Interviewer: How does a nanobody grip a patch of strands and loops where oily side chains mingle with polar groups? That is the problem posed by this IPT/TIG domain-containing protein from an unclassified Okeania.

The target sequence: MMIKYQNKCILSVKKADNLMNVYLNADSGEANGTLFGYSTNGLGAAPPNATVDLVPALQGVGGSGKLSIIGANFSGGGSMEVEIVTDGTSHQVVNENLGVFTSKMWSVDIQKN

The starting nanobody: QVKLEESGGGLVQAGGSLRLSCAASGRTLNFAQDGWFRQTPGKERELVAAIFRIGGATHYADSVKGRFTISRDNAKSTVYLQMNSLKPEDTAVYYCAAKGLGSPGHYWGPGTQVTVSS

A model of the two together, with the target as the first chain:
């Protein structure tokens, strides 16, 4: 999936059961650190309802990169839902349930106009 | 080819401890999580504990929380299950498992018997 943005690029994690980590890799292959991390197995963990402004991280890698979204379900329903909001557009990039003891990676190419 | 092999099972009295090990060999680069399952005759395998390789987040079945600890030694490609305060209901065959990113299947070891006597 390719998403283009001009001024606004926001990660919106609606569901991450049990775990989700999000990373940004530059087109050169260099990785930034974790942009978002969540696990329900931690003491005091809240349900995900988080937004992360991606523009600062994208600027750090030249404006374009590959977003890697890793989800894992240990047990239970395994619902995963992620949107990316750009200039006037919301893109659903993850909407599925993972099975028990299952992990998946979704990749999103993000490009500045 | 990936191979998982458990060790450390055996007979132990209630209240005792055991440490299970799971050694992985072969191509393990794409594994995302490791886990321990257990099975008693006539029941399906149940997840006991799991660990996510990136960041080390852990998960436990309610029946073992506070008594069991999963850990991983990345340098040795080995996953451990420390089982403390063992109860007769912990008696089962314990299976090591792994799941990769982008892989459709799960990997399983052959299992090791744990027997807890009263």
């Amino acid at each position: 999936m390719m998403i283009k943005y001009q001024n606004k690029c926001i990660l919106s994690v609606k569901k991450a059961d049990n775990l989700m980590n999000v990373y940004l890799n530059a087109d050169s292959g260099e990785a930034n650190g974790t942009l978002f991390g969540y696990s329900t197995n931690g003491l005091g963990a809240a349900p995900p309802n988080a937004t992360v402004d991606l523009v600062p991280a994208l600027q750090g890698v030249g404006g374009s990169g590959k977003l890697s979204i890793i989800g894992a379900n240990f047990s239970g329903g395994g619902s995963m839902e992620v949107e990316i909001v750009t200039d006037g557009t919301s893109h659903q990039v993850v909407n599925e349930n993972l099975g028990v003891f299952t992990s998946k990676m979704w990749s999103v190419d993000i490009q500045k106009n | 080819q990936v191979k998982l092999e458990e060790s450390g099972g055996g007979l132990v009295q209630a209240g005792g401890s055991l440490r299970l090990s799971c050694a992985a060999s072969g191509r393990t680069l794409n594994f995302a999580q490791d886990g321990w399952f257990r099975q008693t005759p006539g029941k399906e395998r149940e997840l006991v504990a799991a660990i996510f390789r990136i960041g080390g987040a852990t998960h436990y079945a309610d029946s073992v929380k506070g008594r069991f600890t999963i850990s991983r030694d990345n340098a040795k490609s080995t996953v451990y299950l420390q089982m403390n305060s063992l109860k007769p209901e912990d008696t089962a065959v314990y299976y090591c498992a792994a799941k990769g990113l982008g892989s459709p299947g799960h990997y399983w070891g052959p299992g090791t018997q744990v027997t807890v006597s009263s």

Designer: It has to cover the oily groups while finding partners for any polar ones it buries. All structures and outcomes here are computed, with no experimental confirmation. Numbering runs sequentially along each chain, without an antibody scheme.

Interviewer: The first round is A50L, in the binder's CDR2, where alanine rests against target F74 and F101. Does binding get worse or better?

Designer: Far worse, the prediction says. No reliable pose emerges. Leucine probably needs more room than those rings leave.

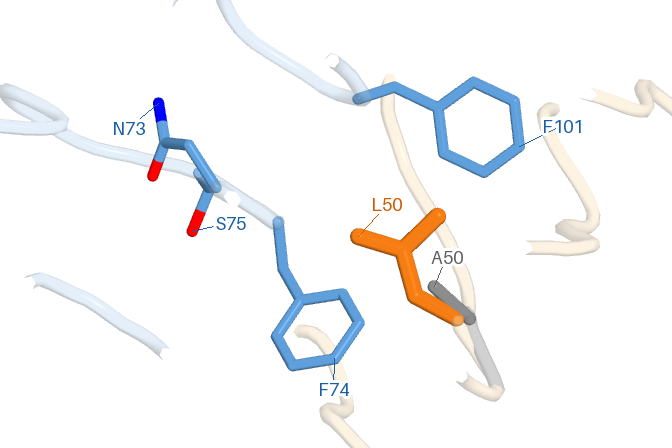
A50L laid onto the earlier pose near target F74 and F101, with the old side chain gray, the new one orange and target residues blue. Only one of the repeated predictions is pictured each time, with dashes for its possible hydrogen bonds; some don't hold up in repeat predictions, and the text doesn't count them.

Interviewer: Q33 in CDR1 touches the same rings and hydrogen-bonds to target S103 and the T102 backbone. With Q33T, is the complex more or less stable?

Designer: Less stable, as modelled, and its pose is uncertain. A short side chain that branches near the backbone may fit poorly here.

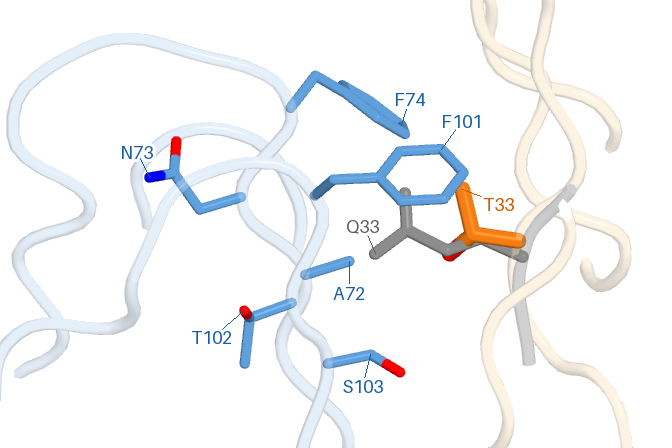
Q33T beside target F74, F101, T102 and S103.

Interviewer: I51 in CDR2 only grazes target F74. What happens with I51K?

Designer: Predicted binding drops sharply, with no dependable pose. So faint a contact cannot explain that. This position usually faces the nanobody's core, where a charge would be costly.

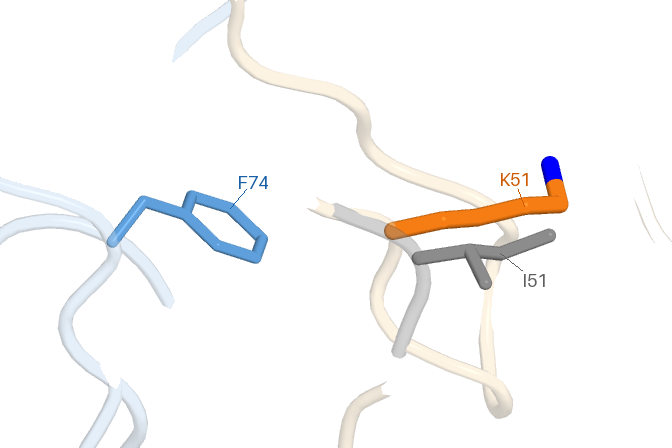
I51K near target F74.

Interviewer: Next is G55T+H106K. G55 in CDR2 has no steady contact, while H106 in CDR3 lies against target F101 and hydrogen-bonds to its backbone. How does the pair rank against the running best?

Designer: Above it in the prediction, so both substitutions carry forward. T55 brushes target L19, N21 and Y23, and K106 keeps the ring contact without the hydrogen bond. Binder K99 gains a bond to target T102, while Q33 loses its bond to target S103 and binder L101 leaves target I70. Neither substitution can be credited alone.

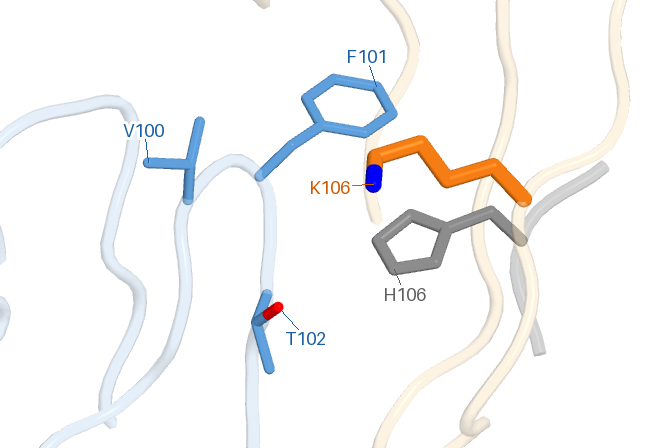
H106K beside target V100, F101 and T102.

Interviewer: Binder Q33 now touches target F101 and bonds to the T102 backbone. Does Q33S raise binding?

Designer: It doesn't; predicted binding is about flat, and Q33 stays. Serine keeps the ring contact without the bond, suggesting that bond is dispensable and threonine's trouble is its shape.

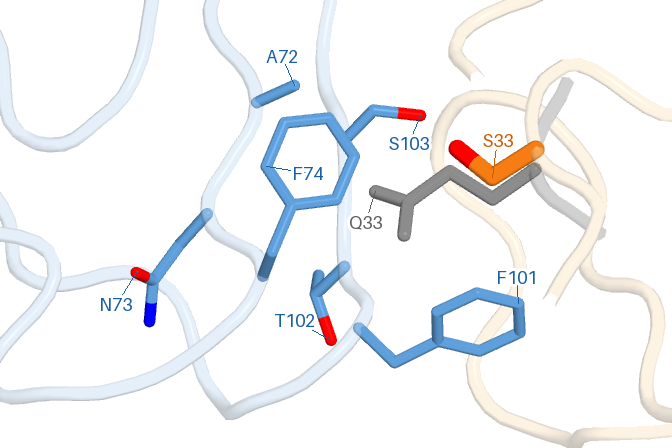
Q33S near target F101 and T102.

Interviewer: F52 in CDR2 spans target L19, I70, A72, F74 and S103. Is binding worse or better with F52V?

Designer: Much worse, most likely, and the prediction settles on no clear pose. Valine presumably cannot cover this broad, mostly oily patch.

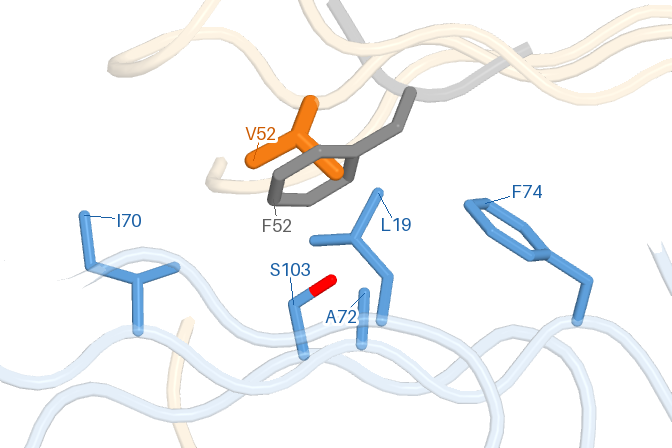
F52V facing target L19, I70, A72, F74 and S103.

Interviewer: K99 in CDR3 leans on target F101 and hydrogen-bonds to T102. Would K99L make the complex more or less stable?

Designer: Far less stable, by prediction, with no trustworthy pose. Leucine's side chain cannot hydrogen-bond, and its branched bulk may crowd the target strand.

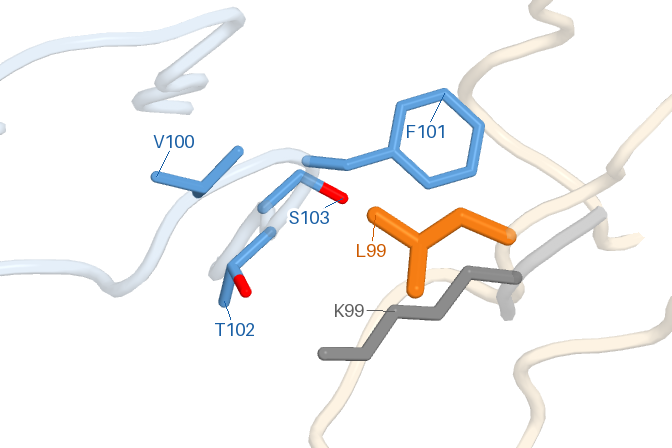
K99L beside target F101 and T102.

Interviewer: D34 in CDR1 grazes target F101, and binder T55 skims target L19, N21 and Y23. What does D34L+T55Y do?

Designer: Computed binding decreases. L34 still hardly reaches F101, Y55 settles against target N21, and binder L101 picks up target M105. The added contacts don't explain the loss, and either substitution could be responsible.

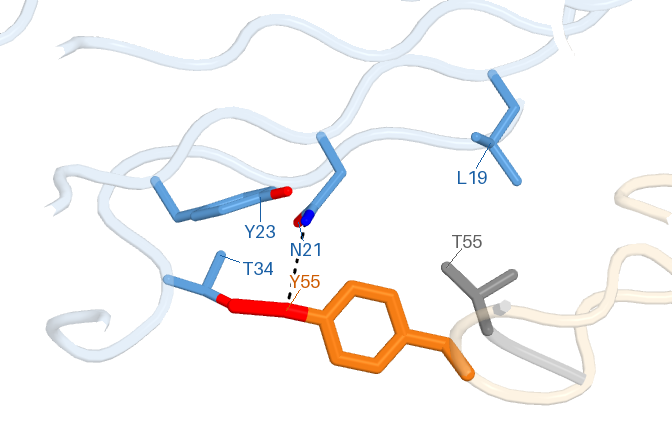
T55Y near target L19, N21 and Y23.

Interviewer: Back to binder K99, with its contacts to target F101 and T102. Where does K99S rank?

Designer: Above the running best, as predicted, and it carries forward. Serine touches F101 and hydrogen-bonds to its backbone, while binder Q33 regains its bond to target S103. A small polar residue seems to suit this close approach to the strand.

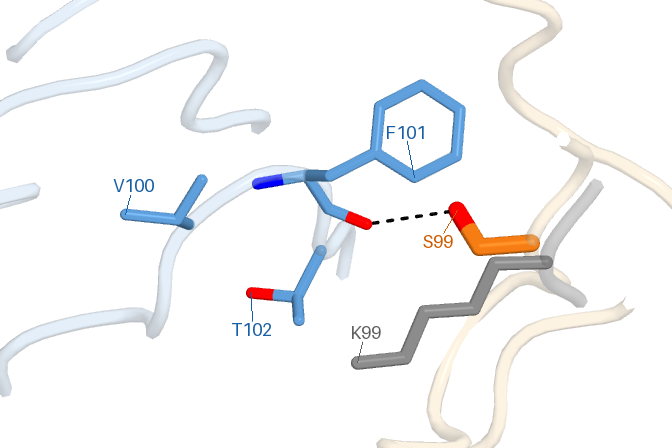
K99S beside target V100, F101 and T102.

Interviewer: Binder Q33 now touches target F74 and F101 and bonds to target S103 and the backbone of N73 and T102. Does Q33M raise binding?

Designer: It does in the prediction, and M33 joins the running best. It keeps both ring contacts and gives up the hydrogen bonds. Binder L47 also reaches target F101, and F52 meets target S103. A flexible, oily chain probably fits the rings well, without an amide to strip of water.

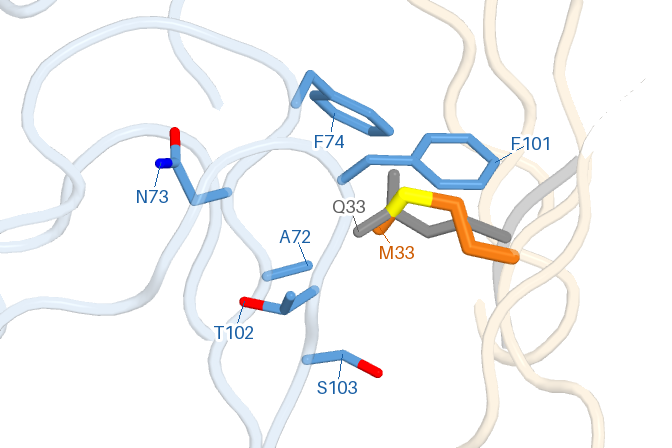
Q33M beside target F74 and F101.

Interviewer: Binder S99 touches target F101 and bonds to its backbone. Is S99Y worse or better for binding?

Designer: Worse, most likely. The modelled tyrosine spreads over target F101, T102 and S103 but loses the backbone bond. M33 gains contacts, while binder L47, F52 and I54 each lose some. The bulky ring may push the partners out of alignment.

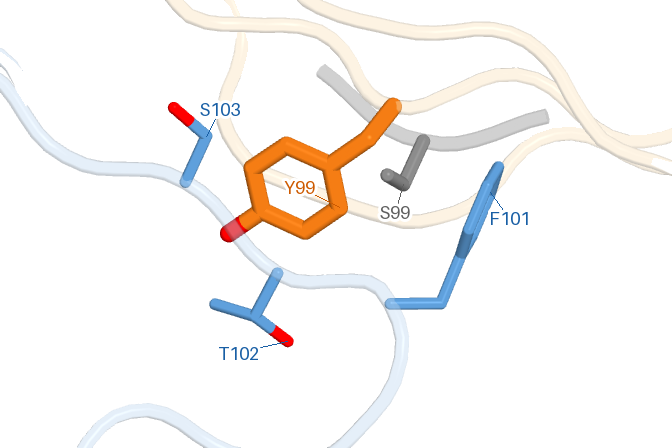
S99Y against target F101, T102 and S103.

Interviewer: G35, at the end of CDR1, just brushes target F101. Is the complex more or less stable with G35Y?

Designer: Far less stable, as computed, and no convincing pose appears. Glycine may leave space for the target's ring that tyrosine would fill.

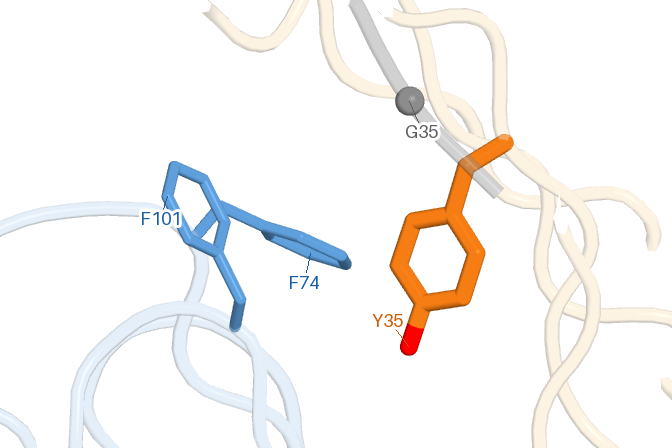
G35Y near target F74 and F101.

Interviewer: H59 in CDR2 contacts target G42 and F74 and hydrogen-bonds to S75. What happens with H59F?

Designer: Predicted binding stays about the same, and H59 remains. Phenylalanine touches all those residues without the bond, so a flat ring may be what counts here.

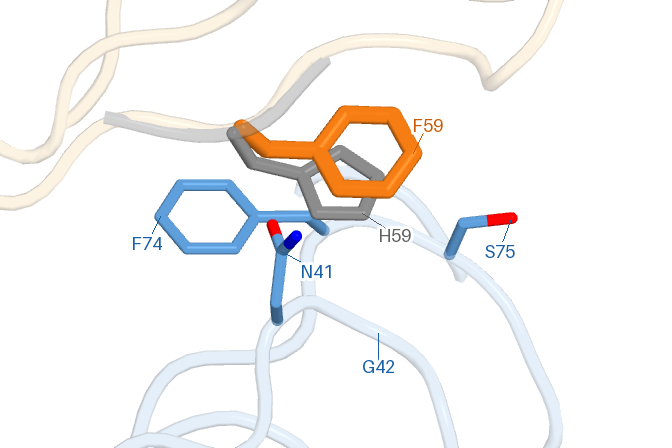
H59F beside target G42, F74 and S75.

Interviewer: Now F52V+A97G. Binder F52 covers the patch around target L19, I70 and F74, and A97 in CDR3 touches target F101. How does this rank?

Designer: Far below the running best in the prediction. V52 retains only L19 and F74, and G97 scarcely meets F101. Despite a few gains elsewhere, binder L47 and A50 lose F101, and H59 loses its bond. F52V alone is very damaging in the earlier round, so it may suffice here; A97G's share is unknown.

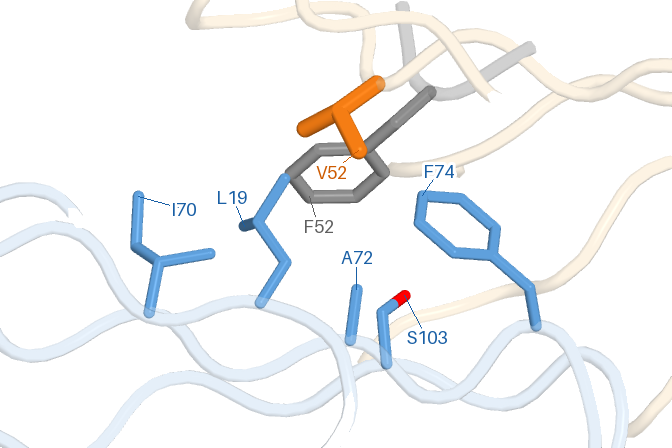
F52V near target L19, I70, A72 and F74.

Interviewer: A57 in CDR2 grazes target L19 and F74, and L101 in CDR3 lies on target S103 and K104. Does A57V+L101T raise binding?

Designer: It doesn't; it lowers predicted binding. V57 presses closer to its neighbours and T101 adds target M105. M33 gains contacts too, but F52 loses target I70 and S103, and L47 loses target F101. That shift may outweigh the gains, though I can't assign it to either substitution.

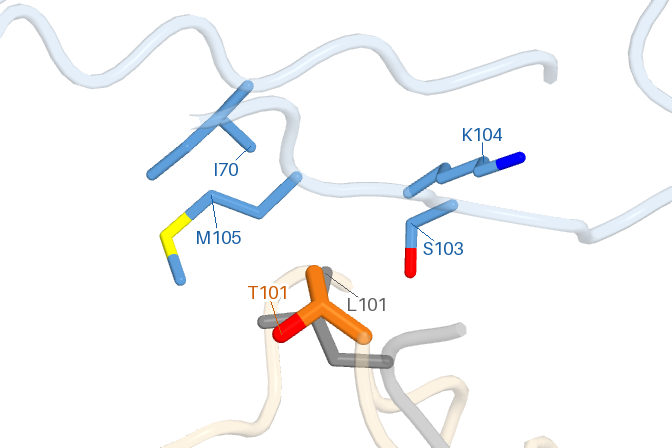
L101T beside target S103, K104 and M105.

Interviewer: Then G35S+S103R. Binder G35 brushes target F101, and the binder's own S103, in CDR3, skims target T102 and S103. Worse or better?

Designer: Much worse, most likely, with no reliable modelled pose. Crowding at position 35 would agree with G35Y, but the arginine could also be responsible.

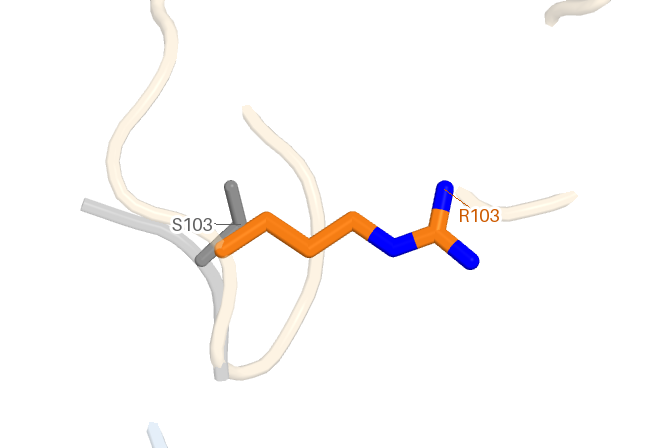
Binder S103R, with no target residue close enough to be drawn.

Interviewer: In CDR3, G102 makes a backbone-to-backbone hydrogen bond with target S103, and P104 grazes target T102. Does G102A+P104Y leave the complex more or less stable?

Designer: Far less stable, by prediction. A102 keeps the bond, but Y104 finds no steady partner. M33 gains target T102, while binder L47, F52 and I54 lose contacts. Glycine and proline often set a loop's shape, so either substitution might distort CDR3.

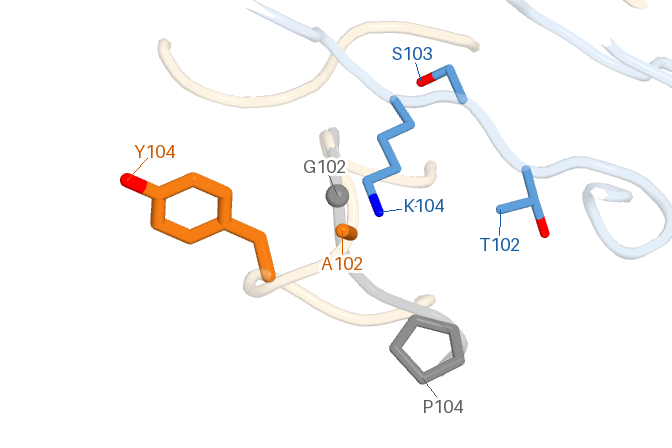
G102A+P104Y near target T102, S103 and K104.

Interviewer: Binder I51 still only grazes target F74. What happens with I51P?

Designer: Computed binding falls steeply, and no clear pose forms. Proline removes a backbone hydrogen-bond donor and may disrupt the strand. As with lysine, I suspect the nanobody's own structure suffers.

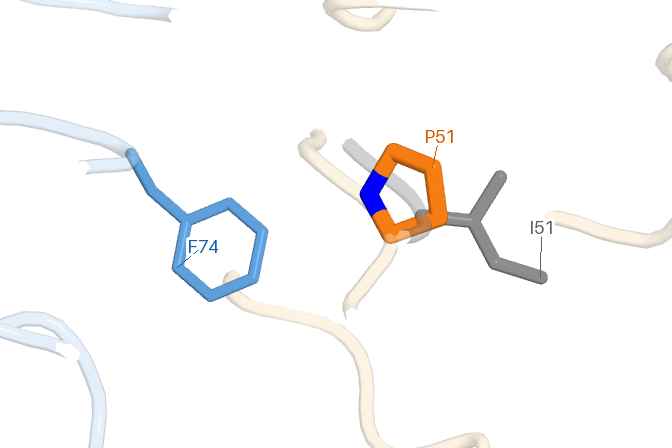
I51P laid onto the earlier pose near target F74.

Interviewer: Which design comes out best overall?

Designer: The one carrying Q33M+G55T+K99S+H106K. It is predicted to bind far better than the start, with moderate confidence in the modelled interface.

Its sequence: QVKLEESGGGLVQAGGSLRLSCAASGRTLNFAMDGWFRQTPGKERELVAAIFRITGATHYADSVKGRFTISRDNAKSTVYLQMNSLKPEDTAVYYCAASGLGSPGKYWGPGTQVTVSS

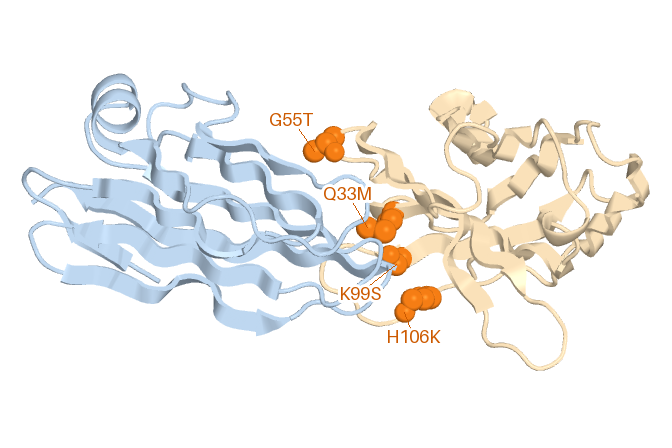
The whole final complex, with the target pale blue, the binder pale orange and side chains that differ from the start as orange spheres.

Interviewer: So what does this target want from a binder?

Designer: The predictions favor a close, oily fit around target F74 and F101. Binder M33, L47 and A50 touch both rings, and F37 and A97 add to the cover on F101. Methionine does best among the residues tried at 33. Position 52 favors a broad aromatic side chain, and 59 accepts either ring tried.

Along the target strand, they favor a small polar residue at binder position 99. In the final model, S99 bonds to the backbone of target F101, K106 to that of V100, and G102 to that of S103. K106 and T55 are supported only as a pair.

They disfavor bulk at binder positions 35 and 50, leucine or tyrosine at 99, threonine at 33, shrinking F52, lysine or proline at 51, and replacing G102 and P104 together. Extra contacts at one position often come with a worse prediction when the surrounding fit slips.